# A minibinder against a Xanthomonas nucleotidyltransferase, edit by edit

Our starting design is a 77-residue minibinder that lays its strands against a largely helical patch on a nucleotidyltransferase from Xanthomonas.

Here is the target: MSLEVTSHRSAIRRLVASHGATNPRLVGAGSPNVDASILVDLKPGTSDADMTRLHAELEELLRGRIDLLTPRDVPARQRATLLQGVQVI

And here is the starting binder: MAKVYEVTTTDGESVAENVMNGDEGLALNIAMRDEAGRWHLYFSANEPVSEAEAIRRIKRFLREHGAFPYTIELIDD

Every structure is a computed model, and every verdict on binding is a prediction drawn from it, with nothing measured.

The binder's Ile30 and Met32, on strand 2, rest against the target around Pro71 and Arg79, while Tyr42, on strand 3, meets target Arg79 and Leu83. Binder Val4 and Ile75 cover target Ala80, and the binder's N-terminal loop lies against target Gln84. We compare each step with the best design so far.

## Tryptophan in place of Ile30, valine in place of Ser44

We begin with tryptophan in place of Ile30 and valine in place of Ser44. The predicted effect is strongly negative. Isoleucine nestles among target Leu39, Pro71, Arg79 and Leu83, while serine only grazes target Val86. The edited binder has no reliable placement, and this step alone cannot tell us which edit is responsible.

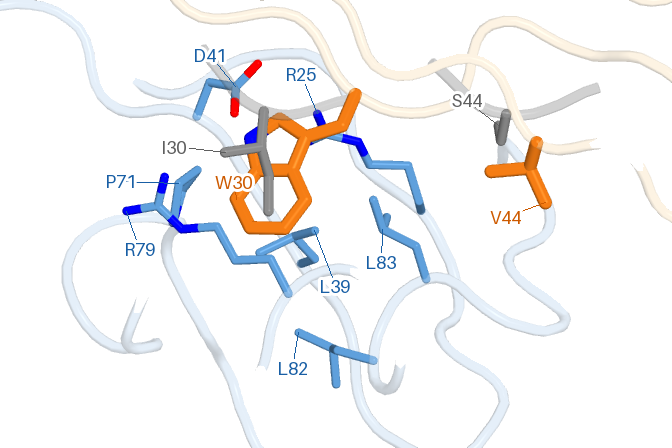
Tryptophan in place of Ile30 and valine in place of Ser44, with old side chains gray, new ones orange, and target residues including Leu39, Pro71, Arg79 and Leu83 blue. Each close-up shows one of several predicted models, with close polar atoms joined by dashes; the discussion ignores those that don't recur across predictions.

## Leucine in place of Val4

Leucine in place of Val4 has a large negative predicted effect. On strand 1, valine touches target Ala80, Leu83 and Gln84; with leucine, no convincing complex forms. Both are hydrophobic, so shape may be the issue: leucine reaches farther and lacks the beta branching that suits a strand.

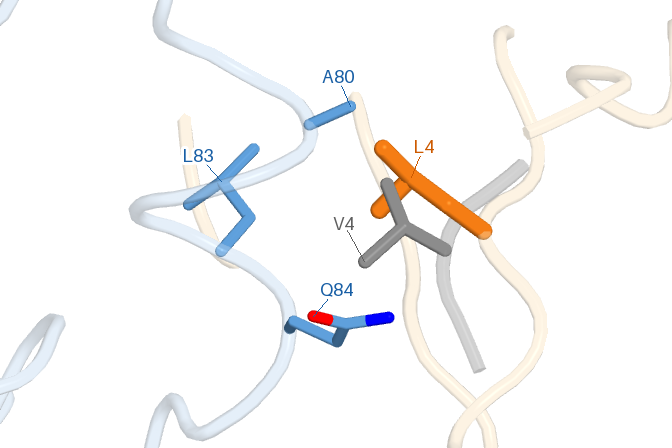
Leucine in place of Val4, with target Ala80, Leu83 and Gln84.

## Tryptophan in place of Ile30

Now take tryptophan in place of Ile30 by itself. The predicted effect is again strongly negative, so this edit suffices to unsettle the modelled complex. The double ring probably cannot fit where isoleucine does, among target Leu39, Pro71, Arg79 and Leu83.

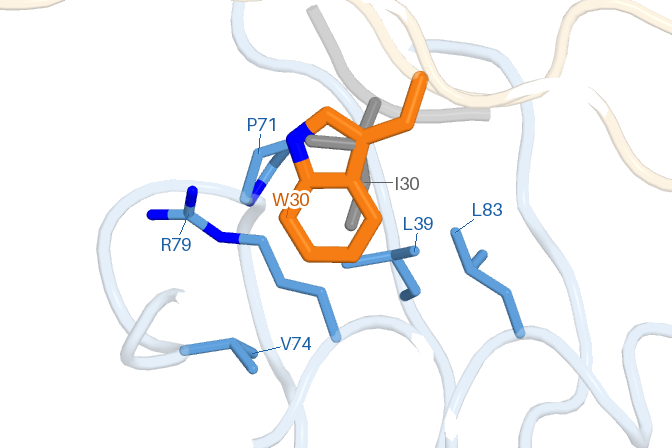
Tryptophan in place of Ile30, with target Leu39, Pro71, Val74, Arg79 and Leu83.

## Threonine in place of Asn29, alanine in place of Met32

With threonine in place of Asn29 and alanine in place of Met32, the predicted effect is sharply negative. Asn29 touches target Leu83 and hydrogen-bonds through its backbone to target Arg25. Met32 spans target Pro71, Arg72 and Arg79, a reach alanine lacks. Lost packing is plausible, but the variant's position is uncertain and either edit could matter.

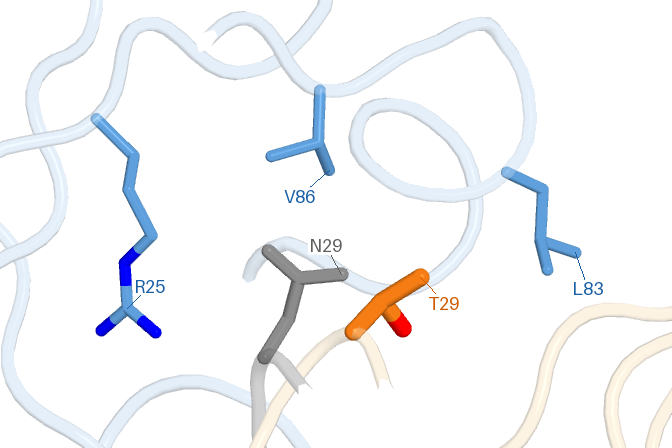
Threonine in place of Asn29, with target Arg25, Leu83 and Val86.

## Tryptophan in place of Asn29, valine in place of Ile75

Next come tryptophan in place of Asn29 and valine in place of Ile75, and the predicted effect is heavily negative. One adds bulk beside target Leu83; the other shortens the strand 4 side chain that meets target Ala80. Without a trustworthy complex, crowding and lost contact both remain guesses.

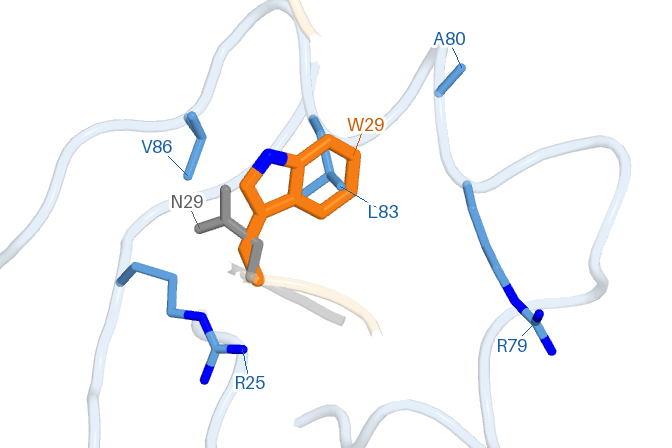
Tryptophan in place of Asn29, laid onto the earlier design's pose, with target Arg25, Leu83 and Val86.

## Asparagine in place of Ala2

For asparagine in place of Ala2, the predicted effect is positive. Alanine already rests on target Gln84 and shares a backbone-to-backbone hydrogen bond with it. Asparagine keeps these and adds side-chain hydrogen bonds to the backbone of target Leu83, Gln84 and Val86. The target helix ends here, and helix ends leave backbone groups unpaired, which likely suits an amide. We carry this edit forward.

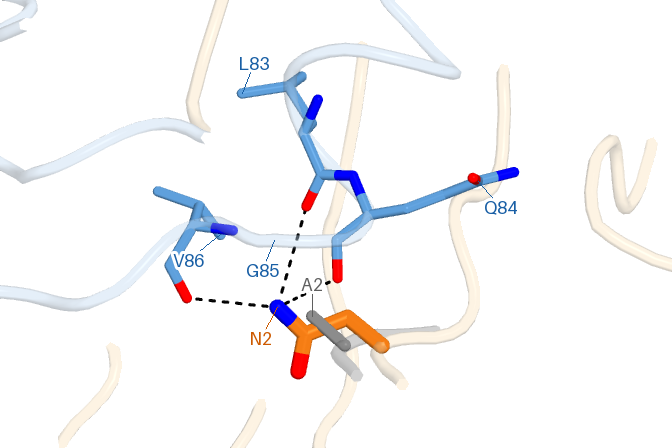
Asparagine in place of Ala2, with target Leu83, Gln84, Gly85 and Val86.

## Alanine in place of Gly25, phenylalanine in place of Ile30

Together, alanine in place of Gly25 and phenylalanine in place of Ile30 have a strongly negative predicted effect. The binder's Gly25 sits in a loop without lasting target contact, and the variant finds no dependable seat. An aromatic ring may again crowd target Leu39 and Leu83, though the loop could also need glycine's flexibility.

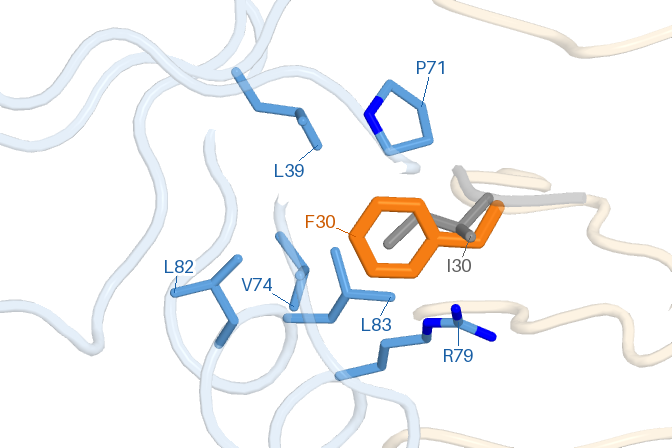
Phenylalanine in place of Ile30, with target Leu39, Pro71, Arg79 and Leu83.

## Alanine in place of Asp77

Alanine in place of Asp77 is roughly neutral in its predicted effect. The aspartate at the binder's tail has no consistent partner on the target, whereas alanine touches target Ala80 and Thr81. Extra contact need not mean a better design, and we keep aspartate.

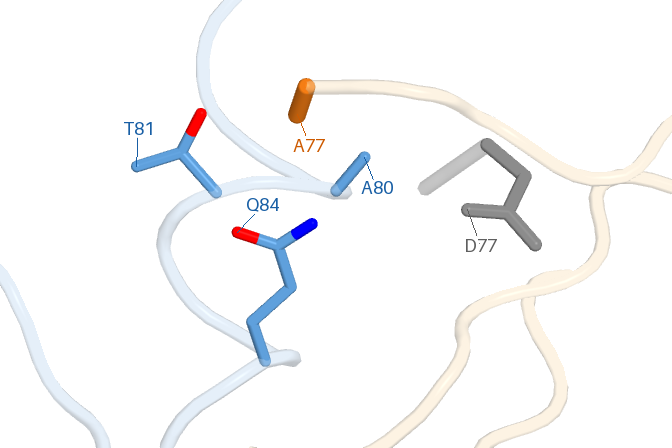
Alanine in place of Asp77, with the old binder laid onto the new pose and target Ala80, Thr81 and Gln84.

## Proline in place of Ile30

Put proline in place of Ile30, and the predicted effect is steeply negative. Isoleucine's fit against target Leu39, Pro71, Arg79 and Leu83 gives way to an uncertain arrangement. Proline restricts the backbone and lacks an amide hydrogen, so it probably distorts strand 2 as well as changing the side chain's shape.

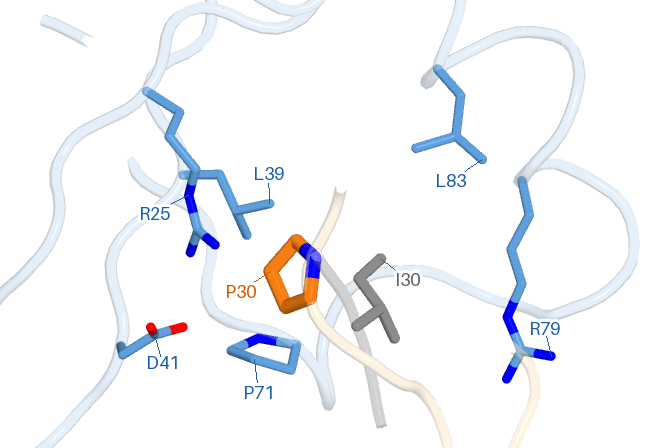
Proline in place of Ile30, with target Leu39, Pro71, Arg79 and Leu83.

## Glycine in place of Asn2

Glycine in place of Asn2 brings a large negative predicted effect. Asparagine's side-chain bonds to target Leu83, Gln84 and Val86 become impossible, and the binder cannot be placed reliably. Alanine lacks those bonds too yet holds its position, so added loop flexibility may contribute.

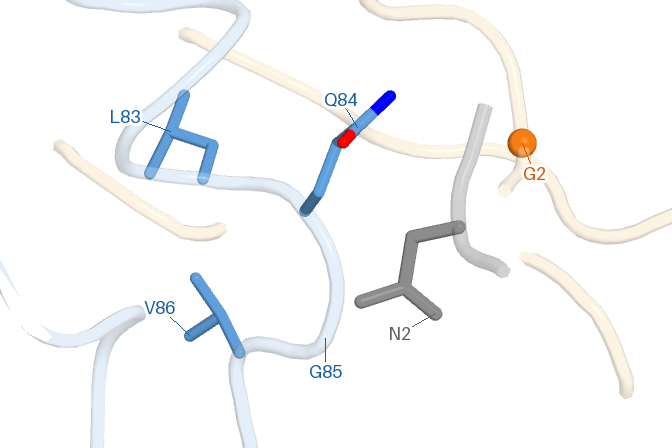
Glycine in place of Asn2, with target Leu83, Gln84, Gly85 and Val86.

## Serine in place of Asn2, valine in place of Ala27

This step pairs serine in place of Asn2 with valine in place of Ala27. The predicted effect is strongly negative, and no credible complex emerges. Serine may be too short to reproduce asparagine's bonds around target Gln84. Binder Ala27 makes no regular target contact, but enlarging it could disturb the binder itself.

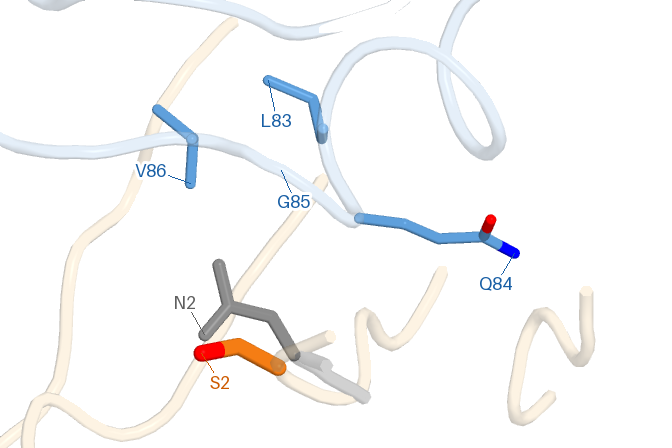
Serine in place of Asn2, laid onto the earlier design's pose, with target Leu83, Gln84 and Val86.

## Valine in place of Ile30, arginine in place of Met32

With valine in place of Ile30 and arginine in place of Met32, we get a sharply negative predicted effect and no settled placement. Valine trims the side chain facing target Leu39 and Leu83. Arginine brings positive charge where methionine lies against target Arg72 and Arg79. Underfilling, repulsion or both could be responsible.

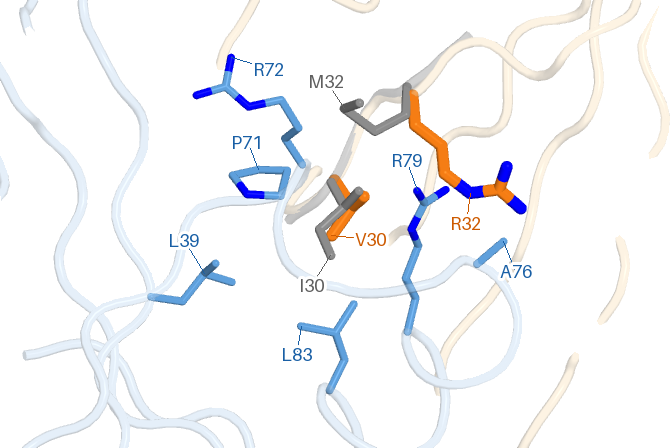
Valine in place of Ile30 and arginine in place of Met32, laid onto the earlier design's pose, with target Leu39, Pro71, Arg72, Arg79 and Leu83.

## Valine in place of Ser44

Now take valine in place of Ser44 by itself. The predicted effect is positive. Where serine merely brushes target Leu83 and Val86, valine sits against both, plausibly extending the hydrophobic interface along strand 3. Elsewhere, binder Asn29 gains a side-chain hydrogen bond to target Arg25, and binder Asn2 loses its bond to target Leu83.

We keep valine. Its earlier pairing with tryptophan shows how a useful edit can be discarded along with a harmful companion.

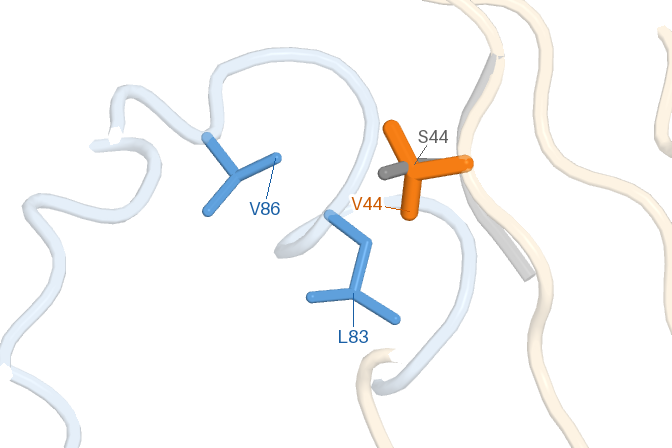
Valine in place of Ser44, with target Leu83 and Val86.

## Phenylalanine in place of Glu6, alanine in place of Asp76

For phenylalanine in place of Glu6 and alanine in place of Asp76, the predicted effect is positive. Neither original residue holds a steady target contact. The new alanine leans on target Gln84, while phenylalanine still has no regular partner, so contacts do not explain any part it plays.

The backbones of binder Asn2 and Asp77 gain hydrogen bonds to target Gln84, and that of binder Val19 gains one to target Asn23. Binder Asn29 loses its side-chain bond to target Arg25. We cannot divide the credit, and both edits go forward.

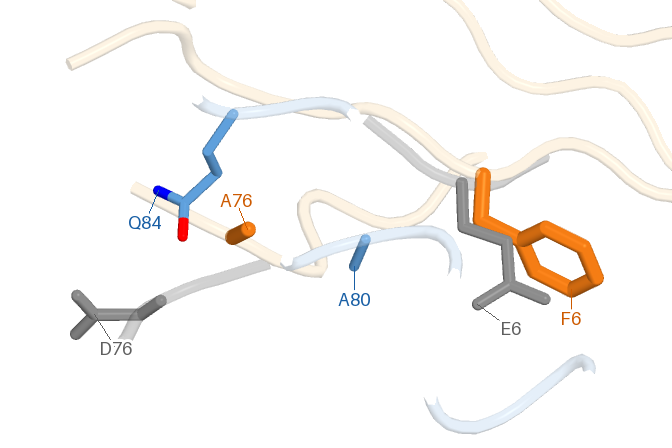
Alanine in place of Asp76 and phenylalanine in place of Glu6, with target Ala80 and Gln84.

## Serine in place of Asn2, alanine in place of Asp77

Serine in place of Asn2, joined by alanine in place of Asp77, has a negative predicted effect. Serine still touches target Gln84 and bonds to its backbone, but asparagine's other bonds to target Gln84 and Val86 disappear. Binder residue 77 loses its backbone bond and only skims Gln84, from which binder Met1 and Ala76 also slip away. Both ends of the binder seem to loosen, and we keep neither edit.

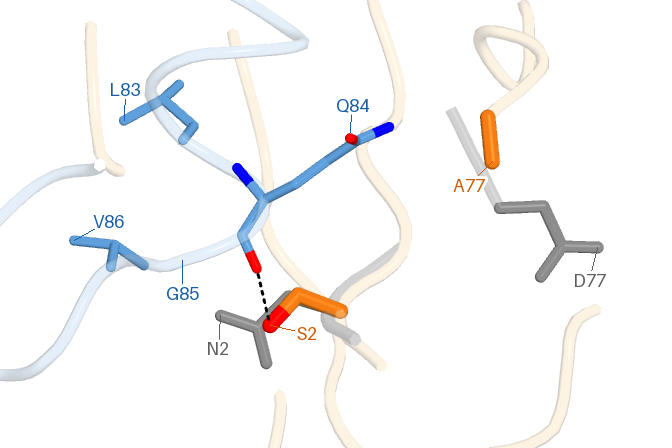
Serine in place of Asn2 and alanine in place of Asp77, with target Leu83, Gln84, Gly85 and Val86.

## Arginine in place of Met32, glutamate in place of Ile75

Combine arginine in place of Met32 with glutamate in place of Ile75, and the predicted effect is strongly negative. Both swap a hydrophobic contact for a charge, and the binder's position becomes uncertain. Arginine may repel target Arg72 and Arg79, while glutamate may be costly to bury against target Ala80. Neither is tested alone.

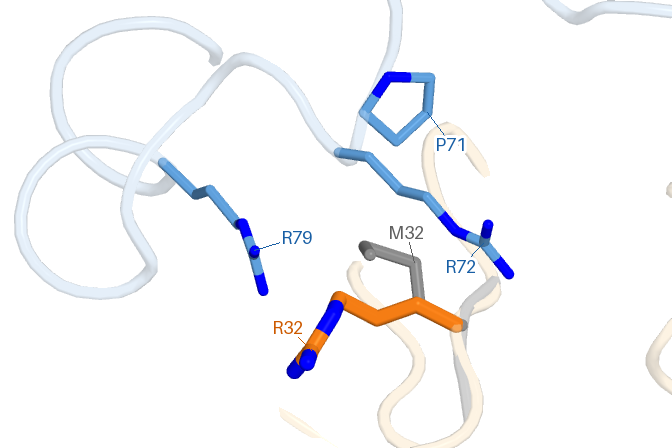
Arginine in place of Met32, laid onto the earlier design's pose, with target Pro71, Arg72 and Arg79.

## What this target wants from a binder

The best design overall carries asparagine in place of Ala2, phenylalanine in place of Glu6, valine in place of Ser44 and alanine in place of Asp76. Against the start, their combined predicted effect is strongly positive, and the interface is modelled with confidence.

Here is its sequence: MNKVYFVTTTDGESVAENVMNGDEGLALNIAMRDEAGRWHLYFVANEPVSEAEAIRRIKRFLREHGAFPYTIELIAD

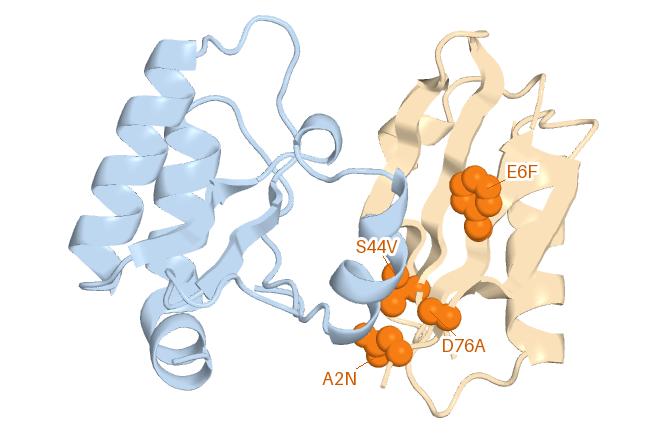
The whole final complex, with the target pale blue, the binder pale orange and the side chains that differ from the start as orange spheres.

The predictions favor a closely fitted, mostly hydrophobic face: binder Val4, Ile30, Met32, Tyr42, Val44 and Ile75 over target Pro71, Arg79, Ala80, Leu83 and Val86. Single edits support valine at 4 and 44 and isoleucine at 30. The evidence for Met32, Ile75 and the polar Asn29 comes from paired edits, and Tyr42 is untested. At the end of the target helix, the predictions favor asparagine at binder position 2, bonding to the backbone of target Gln84 and Val86. They also favor binder Phe6 and Ala76, taken as a pair.

In the binder, they argue against tryptophan or proline at 30, leucine at 4 and glycine at 2. More tentatively, they disfavor phenylalanine or valine at 30, serine at 2, arginine at 32 and glutamate at 75.